# Designing a minibinder against a fungal cellobiose dehydrogenase cytochrome domain

A surface that mixes oily side chains with hydroxyl groups and exposed backbone poses a double problem: a binder must cover the former without stranding the latter. The site considered here, on a cellobiose dehydrogenase cytochrome domain-containing protein from Agaricineae, was such a surface. Its strands presented isoleucine, phenylalanine and valine, while its loops carried threonine, serine, proline and tyrosine.

Target sequence, possibly a single domain: MRWAATCLIIFTLFAELCLSQTTQIGYLAHNFTLSALNATLPNTNATGAPLVLGQNGASGGITFYVTSTYASFPYNDYPALGLVDKGLRAYGSTGRWITNATAVTSGGTLGWVTTTLYAHAAPEIYSVVRLPAYEYPLLAANGFHNLWSLCPFSGNRPQTNIVFNVTANIPPPPYLGFDPSLCYDVVVTVIPVEGHNEW

Starting binder, 88 residues: MKKKKKITMEVYDKATGKTFRLTVDPDNKEESLEEIKDQYREAYPESPKALQWIIDRIEEMAELEADSLIFAIAFALQEIILDVEEEE

The predicted pose of the binder on its target:
Amino acid sequence: MRWAATCLIIFTLFAELCLSQTTQIGYLAHNFTLSALNATLPNTNATGAPLVLGQNGASGGITFYVTSTYASFPYNDYPALGLVDKGLRAYGSTGRWITNATAVTSGGTLGWVTTTLYAHAAPEIYSVVRLPAYEYPLLAANGFHNLWSLCPFSGNRPQTNIVFNVTANIPPPPYLGFDPSLCYDVVVTVIPVEGHNEW
Amino acid sequence: MKKKKKITMEVYDKATGKTFRLTVDPDNKEESLEEIKDQYREAYPESPKALQWIIDRIEEMAELEADSLIFAIAFALQEIILDVEEEE
């Protein structure tokens, strides 16, 4: 019976070893794009479905964005992204820094805001991790690379958007813009622009 | 830079069909947050699970986005933003 605690120690050591292999990197020297790989089904390539900043409404000098598949929102006004001090940045076509990703909540989108009302600091919650199973680094929020889903949104112009931490506790429609049962798990790959093979 | 002023935002709630006026006073954020939550408590009297989820999301985003509280609430609810007004 002295070694009944051995099973607990092995479990905690295994969890610690898994965590120690998941280094969070809050800065990348090269700009990148994002894509979504299905986390549970086979993919046809190592990158996945391209992601873009998608429209999510505007009012009074404020524009709200989500992160949509290009297939569901075929515009790419923010062709390059960056990671600086754990802030996820979006750059315009001229390379100018335009906005930052917002913080995320459970059942919330990976969102962005442009505004003329006031400046706000970038949330410092974004990072990348390198895992042996994936060719590219994976985007993480709050240290979690494995809480992303793609969810079809309803509305006049339906988009398929990245949502963080879709759980069974999320209420059914109409309280969300999407049906959680139609979501599927993804990892978000970080793909360098300009053909670099190093981060 | 410049001290922030009160911000009022109109938010359309698809679930209730109501338009809310959400006001954040940067000098009284805690009280502003409670007044916002009270509007949802009044609008959702027969949906206690959905109300609790809405309240929890509002509180979580308020902790994460203190300087942009009104925008954090709008994203948490994913509603159409109708108007933004700056008040004295």
């Amino acid at each position: 019976m002295r070694w009944a605690a051995t099973c607990l120690i092995i479990f905690t050591l295994f969890a610690e070893l898994c965590l120690s292999q998941t280094t969070q990197i809050g800065y990348l020297a090269h700009n990148f794009t994002l894509s979504a790989l299905n986390a549970t089904l086979p993919n046809t390539n190592a990158t996945g479905a391209p992601l873009v900043l998608g429209q999510n409404g505007a009012s009074g000098g404020i524009t709200f964005y989500v992160t949509s598949t290009y297939a569901s929102f075929p515009y790419n006004d923010y062709p390059a992204l960056g990671l600086v001090d754990k802030g996820l940045r979006a750059y315009g076509s001229t390379g100018r820094w335009i906005t930052n990703a917002t913080a995320v909540t459970s059942g919330g989108t990976l969102g962005w805001v442009t505004t003329t009302l006031y400046a706000h600091a970038a949330p410092e919650i974004y990072s990348v991790v390198r895992l042996p199973a994936y060719e590219y680094p994976l985007l993480a929020a709050n240290g979690f690379h494995n809480l992303w889903s793609l969810c079809p949104f309803s509305g006049n112009r339906p988009q398929t958007n990245i949502v963080f931490n879709v759980t069974a506790n999320i209420p059914p429609p109409p309280y969300l813009g999407f049906d959680p049962s139609l979501c599927y798990d993804v990892v978000v790959t970080v793909i360098p622009v300009e053909g670099h093979n190093e981060w | 830079m410049k001290k922030k002023k009160k911000i009022t935002m109109e938010v359309y709630d698809k679930a209730t069909g109501k338009t809310f006026r959400l006001t954040v006073d940067p000098d009284n954020k805690e009280e502003s947050l409670e007044e916002i939550k009270d509007q949802y408590r009044e609008a959702y009297p027969e949906s206690p699970k959905a109300l609790q989820w809405i309240i929890d999301r509002i509180e979580e985003m308020a902790e994460l986005e203190a300087d942009s509280l009104i925008f954090a609430i709008a994203f948490a609810l994913q509603e159409i933003i109708l108007d933004v007004e700056e008040e004295e």

All structures and changes in binding described here were computed, and none was measured in the laboratory. Each round made a substitution in the best design so far and compared the result with it.

## Round 1: D83E

D83E lengthened an acidic side chain in the binder's third strand, where Asp83 grazed the target's Ser59. Predicted binding was essentially unchanged, and Asp83 was kept. Glu83 found no steady partner, although the binder's Val84 now packed against Ser59. The acid probably contributed little at either length.

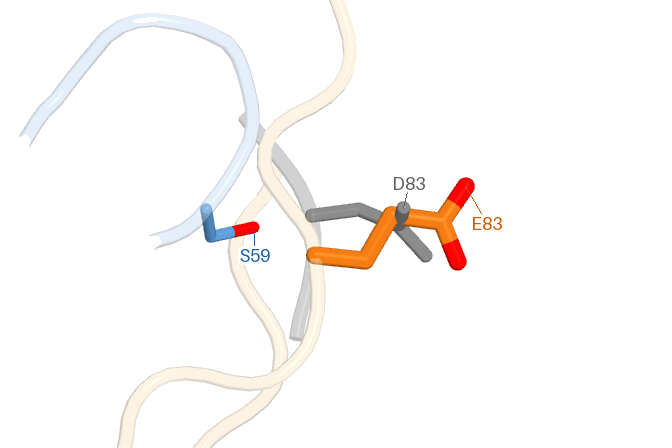
D83E beside the target's Ser59, with the old side chain in gray, the new one in orange and target residues in blue. Each close-up shows one of several predicted models, with close polar atoms joined by dashes; the text counts only contacts that most of the models share.

## Round 2: F71M

Phe71, in the binder's third helix, lay against the target's Ile62 and Tyr118. F71M exchanged its ring for a flexible thioether. Predicted affinity held level, so phenylalanine stayed. Met71 kept both partners and also reached Val113, Thr115 and His120, while the binder's Glu79 hydrogen-bonded to the backbone of target Thr109. Nonpolar bulk apparently sufficed here, and the extra contacts brought no evident gain.

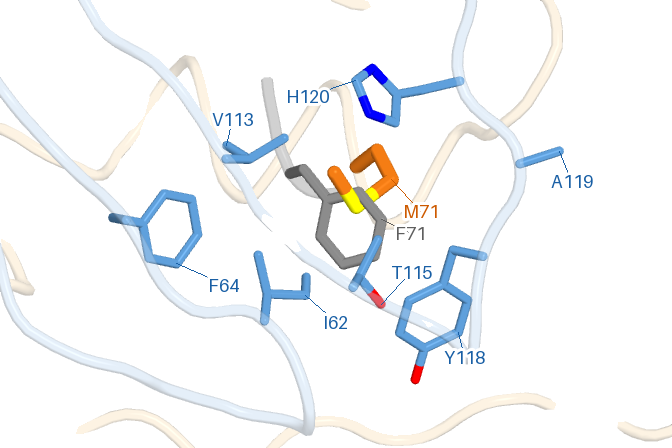
F71M among target residues including Ile62, Val113, Thr115, Tyr118 and His120.

## Round 3: W53L

W53L put a smaller hydrophobic residue in the binder's second helix, where Trp53 covered the target's Pro171 and Leu176. Predicted binding was weaker, and the substitution was dropped. The variant could not be placed reliably on the target. Leucine may have lacked the broad, flat face that tryptophan offers a proline ring.

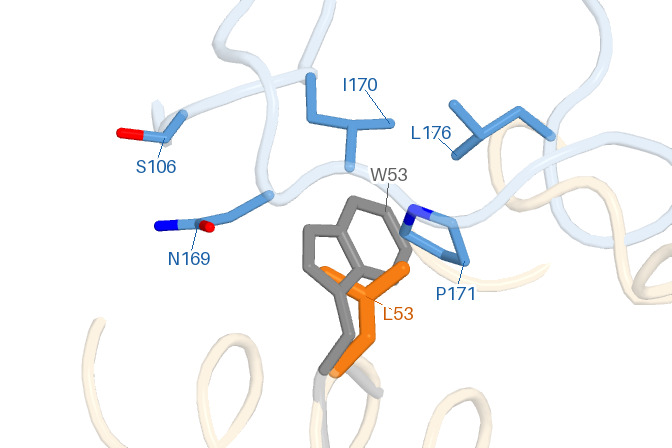
W53L laid onto the earlier design's pose, near target Pro171 and Leu176.

## Round 4: L82M

The binder's Leu82, in the third strand, only brushed the target's Ser59. L82M replaced it with an unbranched chain of similar size. The predicted effect was neutral, and leucine remained. Met82 rested against the target's Gly177, a contact that seemed to add little.

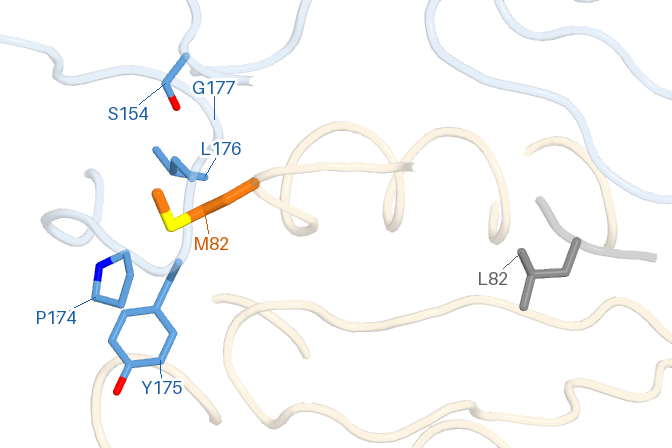
L82M with the old binder laid onto the new pose, near target Pro174, Tyr175, Leu176 and Gly177.

## Round 5: A50R

A50R introduced a long, charged side chain into the second helix, where the methyl group of the binder's Ala50 met the target's Tyr175. The substitution was predicted to destabilize the complex and was discarded. No dependable binding arrangement emerged. Arginine can stack on aromatic rings, but this close approach may have left it no room.

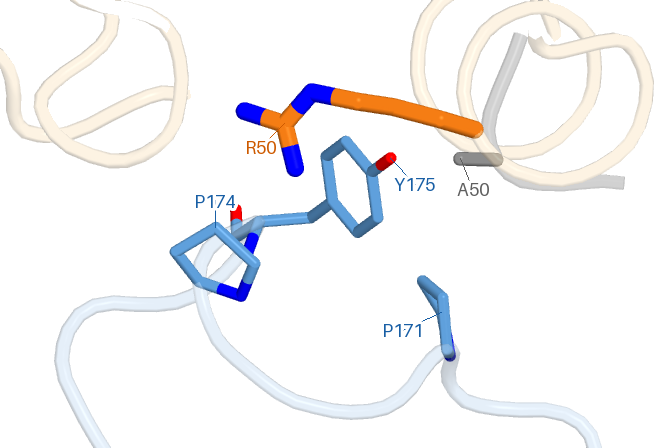
A50R laid onto the earlier design's pose, beside target Pro171, Pro174 and Tyr175.

## Round 6: F71R

F71R placed a positive charge where the binder's Phe71 contacted the target's Ile62 and Tyr118. Predicted affinity fell, and Phe71 was retained. The variant's position on the target was uncertain. Since methionine had been tolerated, loss of the ring was an unlikely explanation. More probably, the nonpolar patch could not repay the cost of stripping water from a charged group.

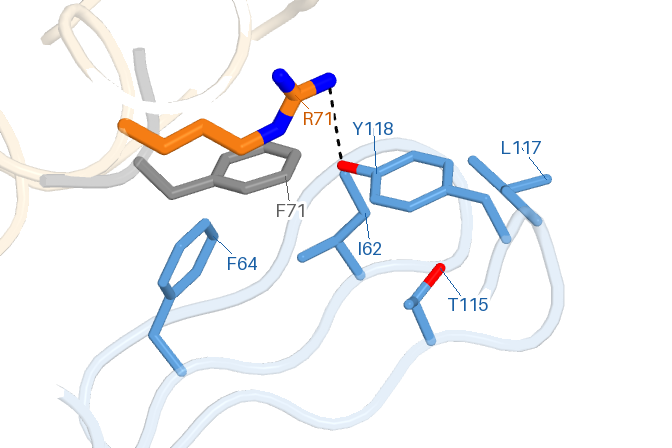
F71R near the target's Ile62, Phe64, Thr115, Leu117 and Tyr118.

## Round 7: R57Y

Arg57, in the binder's second helix, hydrogen-bonded to the target's Thr105. R57Y offered an aromatic ring tipped with a hydroxyl instead. This variant underperformed in silico and was set aside. It had no trustworthy docked structure, but a rigid ring may have followed the target's polar loop less well than a flexible arginine.

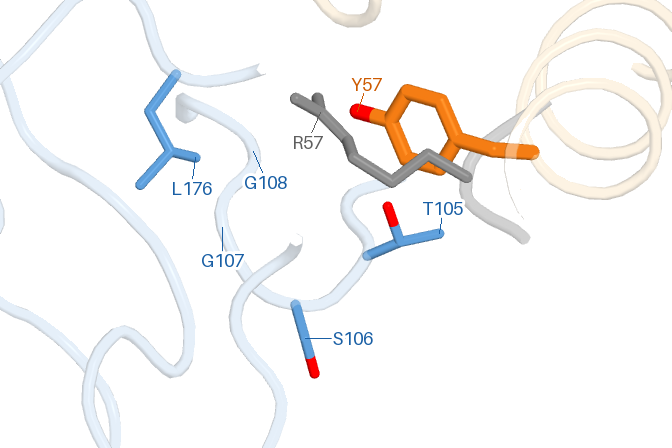
R57Y beside the target loop from Thr105 to Gly108, with Leu176 also drawn.

## Round 8: E65M

E65M removed a charge from the binder loop between the second and third helices, where Glu65 hydrogen-bonded to the backbone of the target's Ala103. Predicted binding neither rose nor fell appreciably, and Glu65 stayed. Met65 packed against Thr102 and Ala103. Either this packing offset the lost hydrogen bond, or neither interaction was worth much.

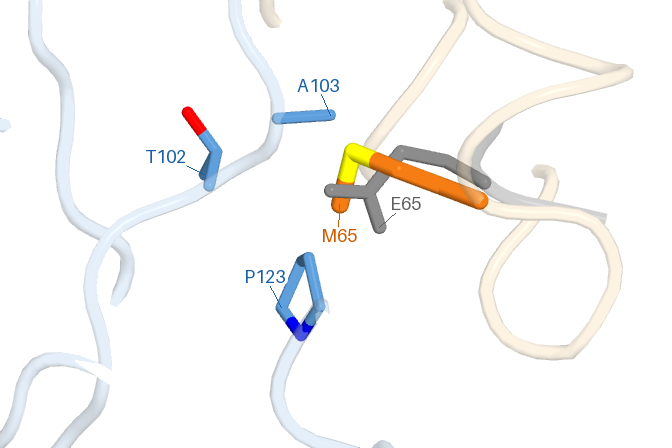
E65M near the target's Thr102, Ala103 and Pro123.

## Round 9: R57N

R57N replaced the binder's Arg57, the hydrogen-bond partner of target Thr105, with a short, neutral amide. The predicted effect was negative, so arginine was kept. With no reliable pose, the new contacts were unknown. Asparagine can donate hydrogen bonds, but it probably lacked the necessary reach, and like tyrosine it carried no charge.

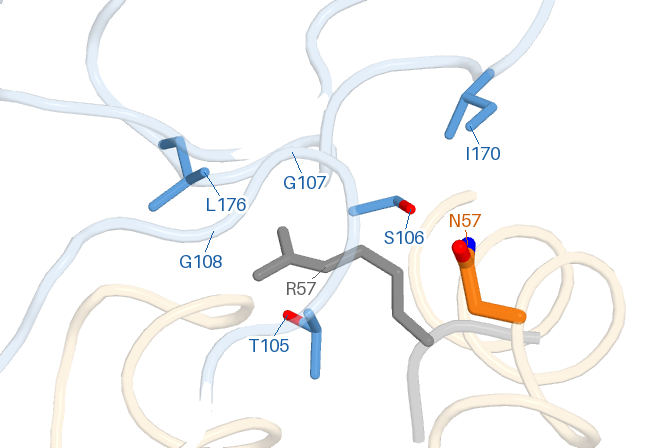
R57N near target residues Thr105 to Gly108, Ile170 and Leu176.

## Round 10: L64I

The binder's Leu64, in the loop after the second helix, sat against the target's Ala103. L64I kept its size but moved the branch closer to the backbone. Predicted affinity dropped, and the isomer was not adopted. The complex was too uncertain to inspect. Branching at the beta carbon may have strained the loop or spoiled its fit against Ala103.

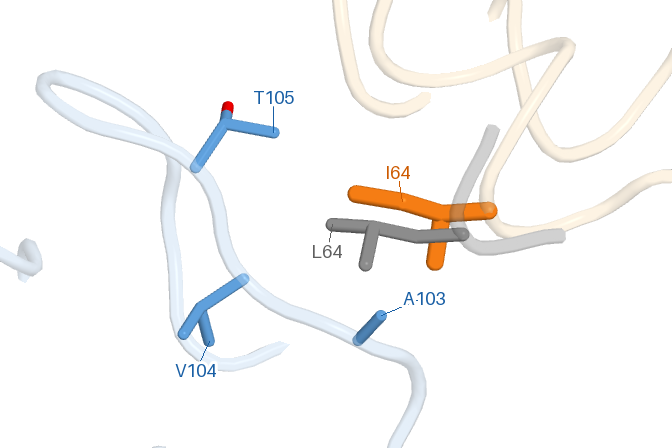
L64I beside the target's Ala103, Val104 and Thr105.

## Round 11: W53S

W53S reduced the binder's Trp53, which packed against target Pro171 and Leu176, to a small polar residue. Binding was predicted to be weaker, and tryptophan stayed. No well-defined complex resulted. Serine presumably left uncovered the nonpolar surface that even leucine had seemed too small to serve.

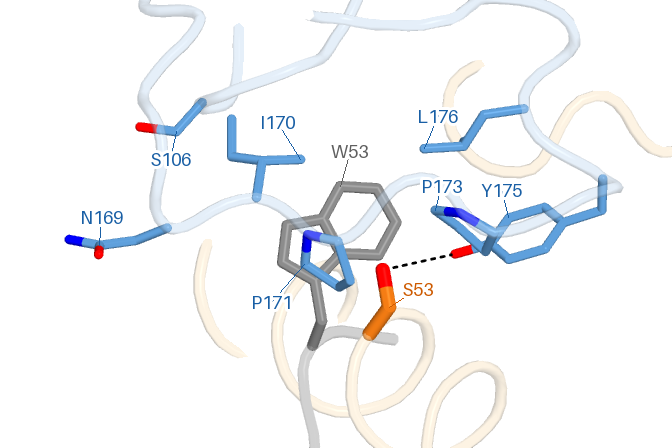
W53S near target residues including Pro171, Pro173, Tyr175 and Leu176.

## Round 12: I7M

In the binder's first strand, Ile7 touched the target's Tyr118. I7M made this side chain longer and more flexible. The two designs performed about equally in silico, so Ile7 remained. Met7 also packed against Tyr118, suggesting that this contact was insensitive to exact shape.

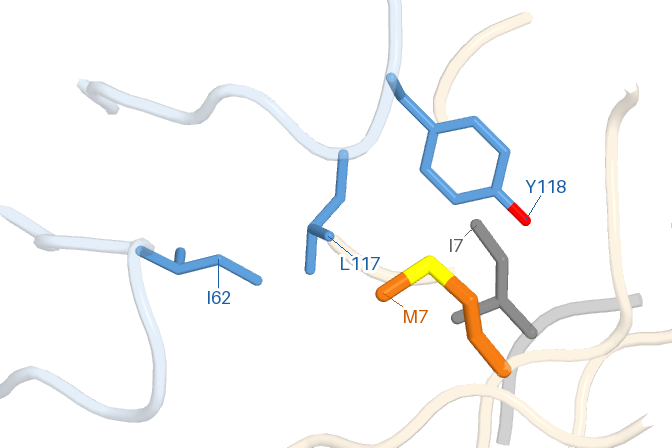
I7M near the target's Ile62, Leu117 and Tyr118.

## Round 13: W53H

W53H put a smaller, more polar aromatic ring where the binder's Trp53 met target Pro171 and Leu176. It was predicted to destabilize the complex and went no further. The binder's placement was again unresolved. Together, leucine, serine and histidine suggested that neither hydrophobicity nor aromaticity alone was enough, and that the size of tryptophan's fused rings mattered.

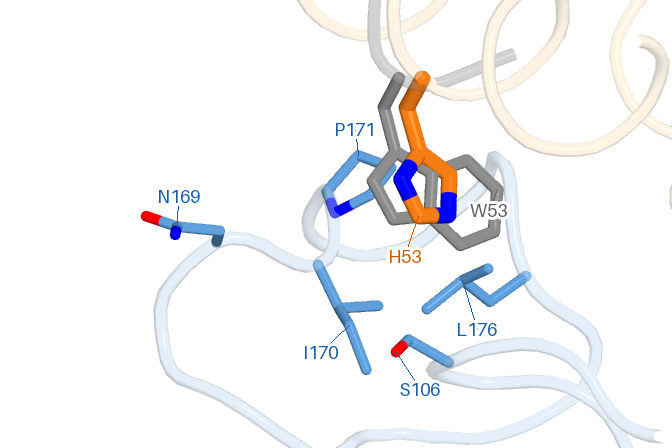
W53H near the target's Ser106, Asn169, Ile170, Pro171 and Leu176.

## Round 14: Q78T

Gln78, in the binder loop after the third helix, made glancing contact with the target's Thr109. Q78T shortened it while keeping it polar. Predicted affinity scarcely moved, and glutamine was retained. Thr78 skimmed the target's Asn56 instead, apparently trading one marginal contact for another.

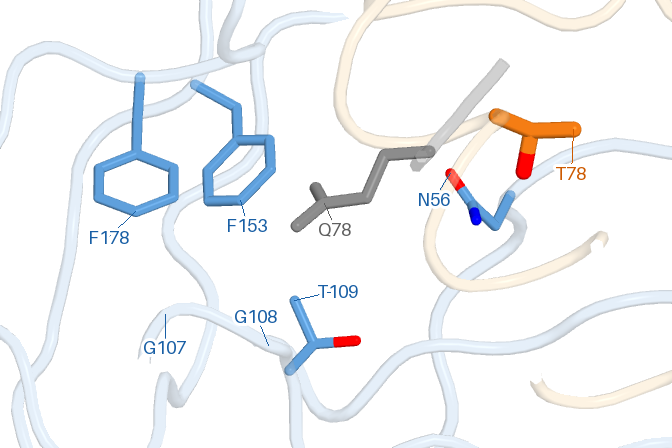
Q78T among target residues including Asn56, Thr109, Phe153 and Phe178.

## Round 15: R57T

R57T placed a short, branched alcohol where the binder's Arg57 hydrogen-bonded to target Thr105. The variant underperformed in silico, leaving Arg57 in place. Its contacts could not be assigned with confidence. Tyrosine, asparagine and threonine could all form hydrogen bonds, so arginine's advantage probably lay in its long, flexible chain, its charge, or both.

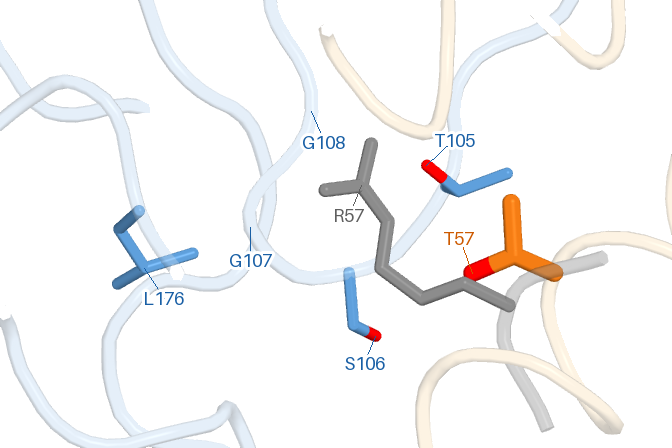
R57T beside target residues Thr105 to Gly108 and Leu176.

## Round 16: Y44F

The binder's Tyr44, in the loop before the second helix, packed against the target's Tyr175. Y44F removed only its hydroxyl. Predicted binding weakened, and tyrosine was kept. The variant yielded no convincing pose, and ring packing alone did not explain the loss. The hydroxyl may have made a polar interaction that steadied this loop or its contact with Tyr175.

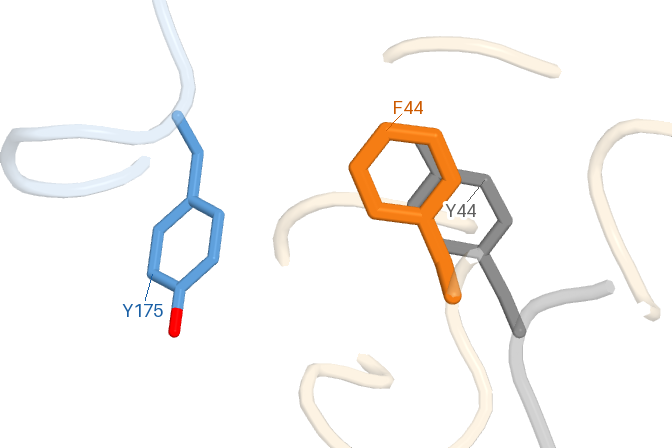
Y44F beside the target's Tyr175.

## Round 17: E65P

E65P put a backbone-constraining ring in the binder's loop, in place of the glutamate that hydrogen-bonded to the backbone of target Ala103. Predicted affinity rose sharply, and this variant became the best design so far.

Pro65 had no steady contact with the target, but the binder shifted. Its Met9 now packed against the target's Ile62, its Gln78 met Phe64, and its Glu60 hydrogen-bonded to Ser106. The binder's Phe75 lost contact with target Trp112 and Val113. Methionine had also removed the charge at position 65, without benefit, so proline probably acted through the backbone, holding the loop in a shape that seated the adjoining helices better.

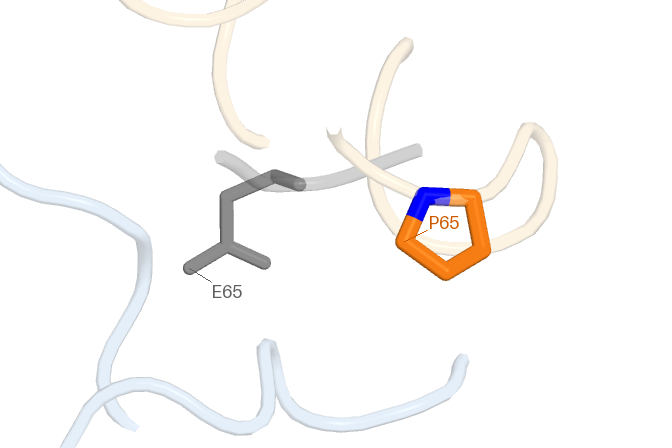
E65P with the old binder laid onto the new pose, and no target residue close enough to be drawn.

## Round 18: I80T

I80T was made in the design carrying Pro65. The binder's Ile80, in the third strand, had lightly touched the target's Tyr175, and threonine kept its beta branch while adding a hydroxyl. Predicted binding was stronger, and the substitution was carried forward.

Thr80 only grazed the target's Ser59, and the pose moved again. The binder's Trp53 gained packing against target Tyr175, while its Ile81 packed against Ile62 and formed a backbone hydrogen bond to Ser59. Binder Ile7 left Tyr118, Met9 left Ile62, and Arg57 lost its hydrogen bond to Thr105. The gain seemed indirect, perhaps because a smaller, polar residue let the strand settle more favorably.

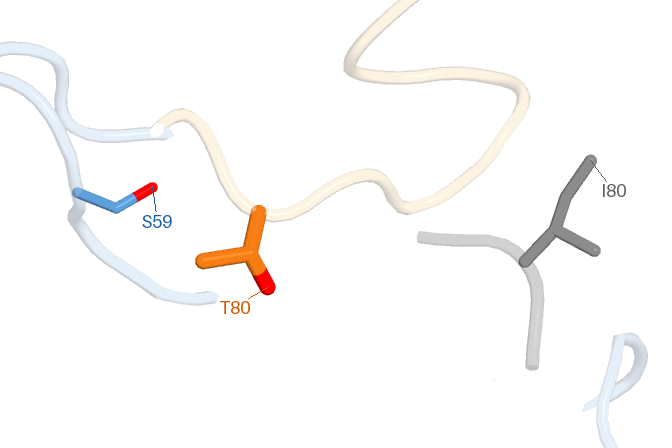
I80T with the old binder laid onto the new pose, near the target's Ser59.

## The resulting design

The best design overall carried E65P/I80T. Its predicted binding was far stronger than that of the starting binder, and its interface was modelled with confidence.

Final sequence: MKKKKKITMEVYDKATGKTFRLTVDPDNKEESLEEIKDQYREAYPESPKALQWIIDRIEEMAELPADSLIFAIAFALQETILDVEEEE

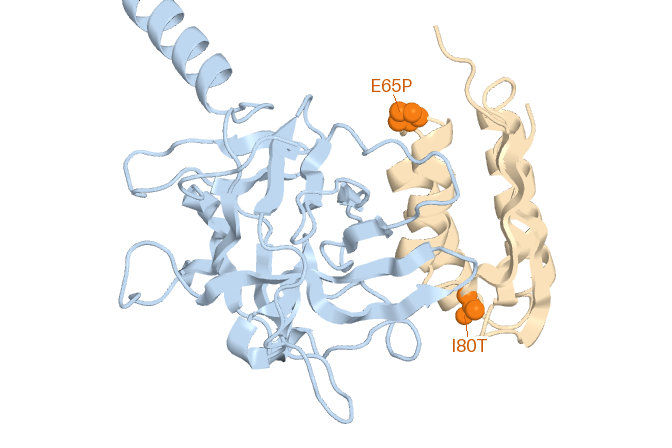
The whole final complex, with the target in pale blue, the binder in pale orange and the side chains that differ from the start as orange spheres.

## What the predictions favored at this site

Around the target's Pro171 and Tyr175, the predictions favored a large aromatic residue at binder position 53, a small one, alanine, at 50, and tyrosine at 44, which hydrogen-bonded to Tyr175 in the final model. Shrinking Trp53, putting arginine at 50 and removing the Tyr44 hydroxyl were all changes to avoid.

The target's Ile62 and Phe64 were covered by nonpolar binder residues: Phe71, Ala74, Phe75 and Ile81. Of these, only position 71 was varied, and it accepted methionine but not arginine.

Along the target loop from Ala103 to Ser106, the predictions favored leucine over isoleucine at binder position 64, and arginine over tyrosine, asparagine or threonine at 57. Arg57 ended up packing against Thr105 rather than hydrogen-bonding to it, consistent with a role for its long chain. The binder's Glu60 hydrogen-bonded to Ser106, and its Asp67 and Ser68 to the backbone of target Ala121, although these positions went untested.

The substitutions tried at binder positions 7, 78, 82 and 83 made little difference. Both predicted gains came from residues that had little or no contact with the target, Pro65 and Thr80, and both came with a shift in pose. The predictions thus favored preserving the anchoring side chains while adjusting the nearby positions that appeared to govern how they were presented.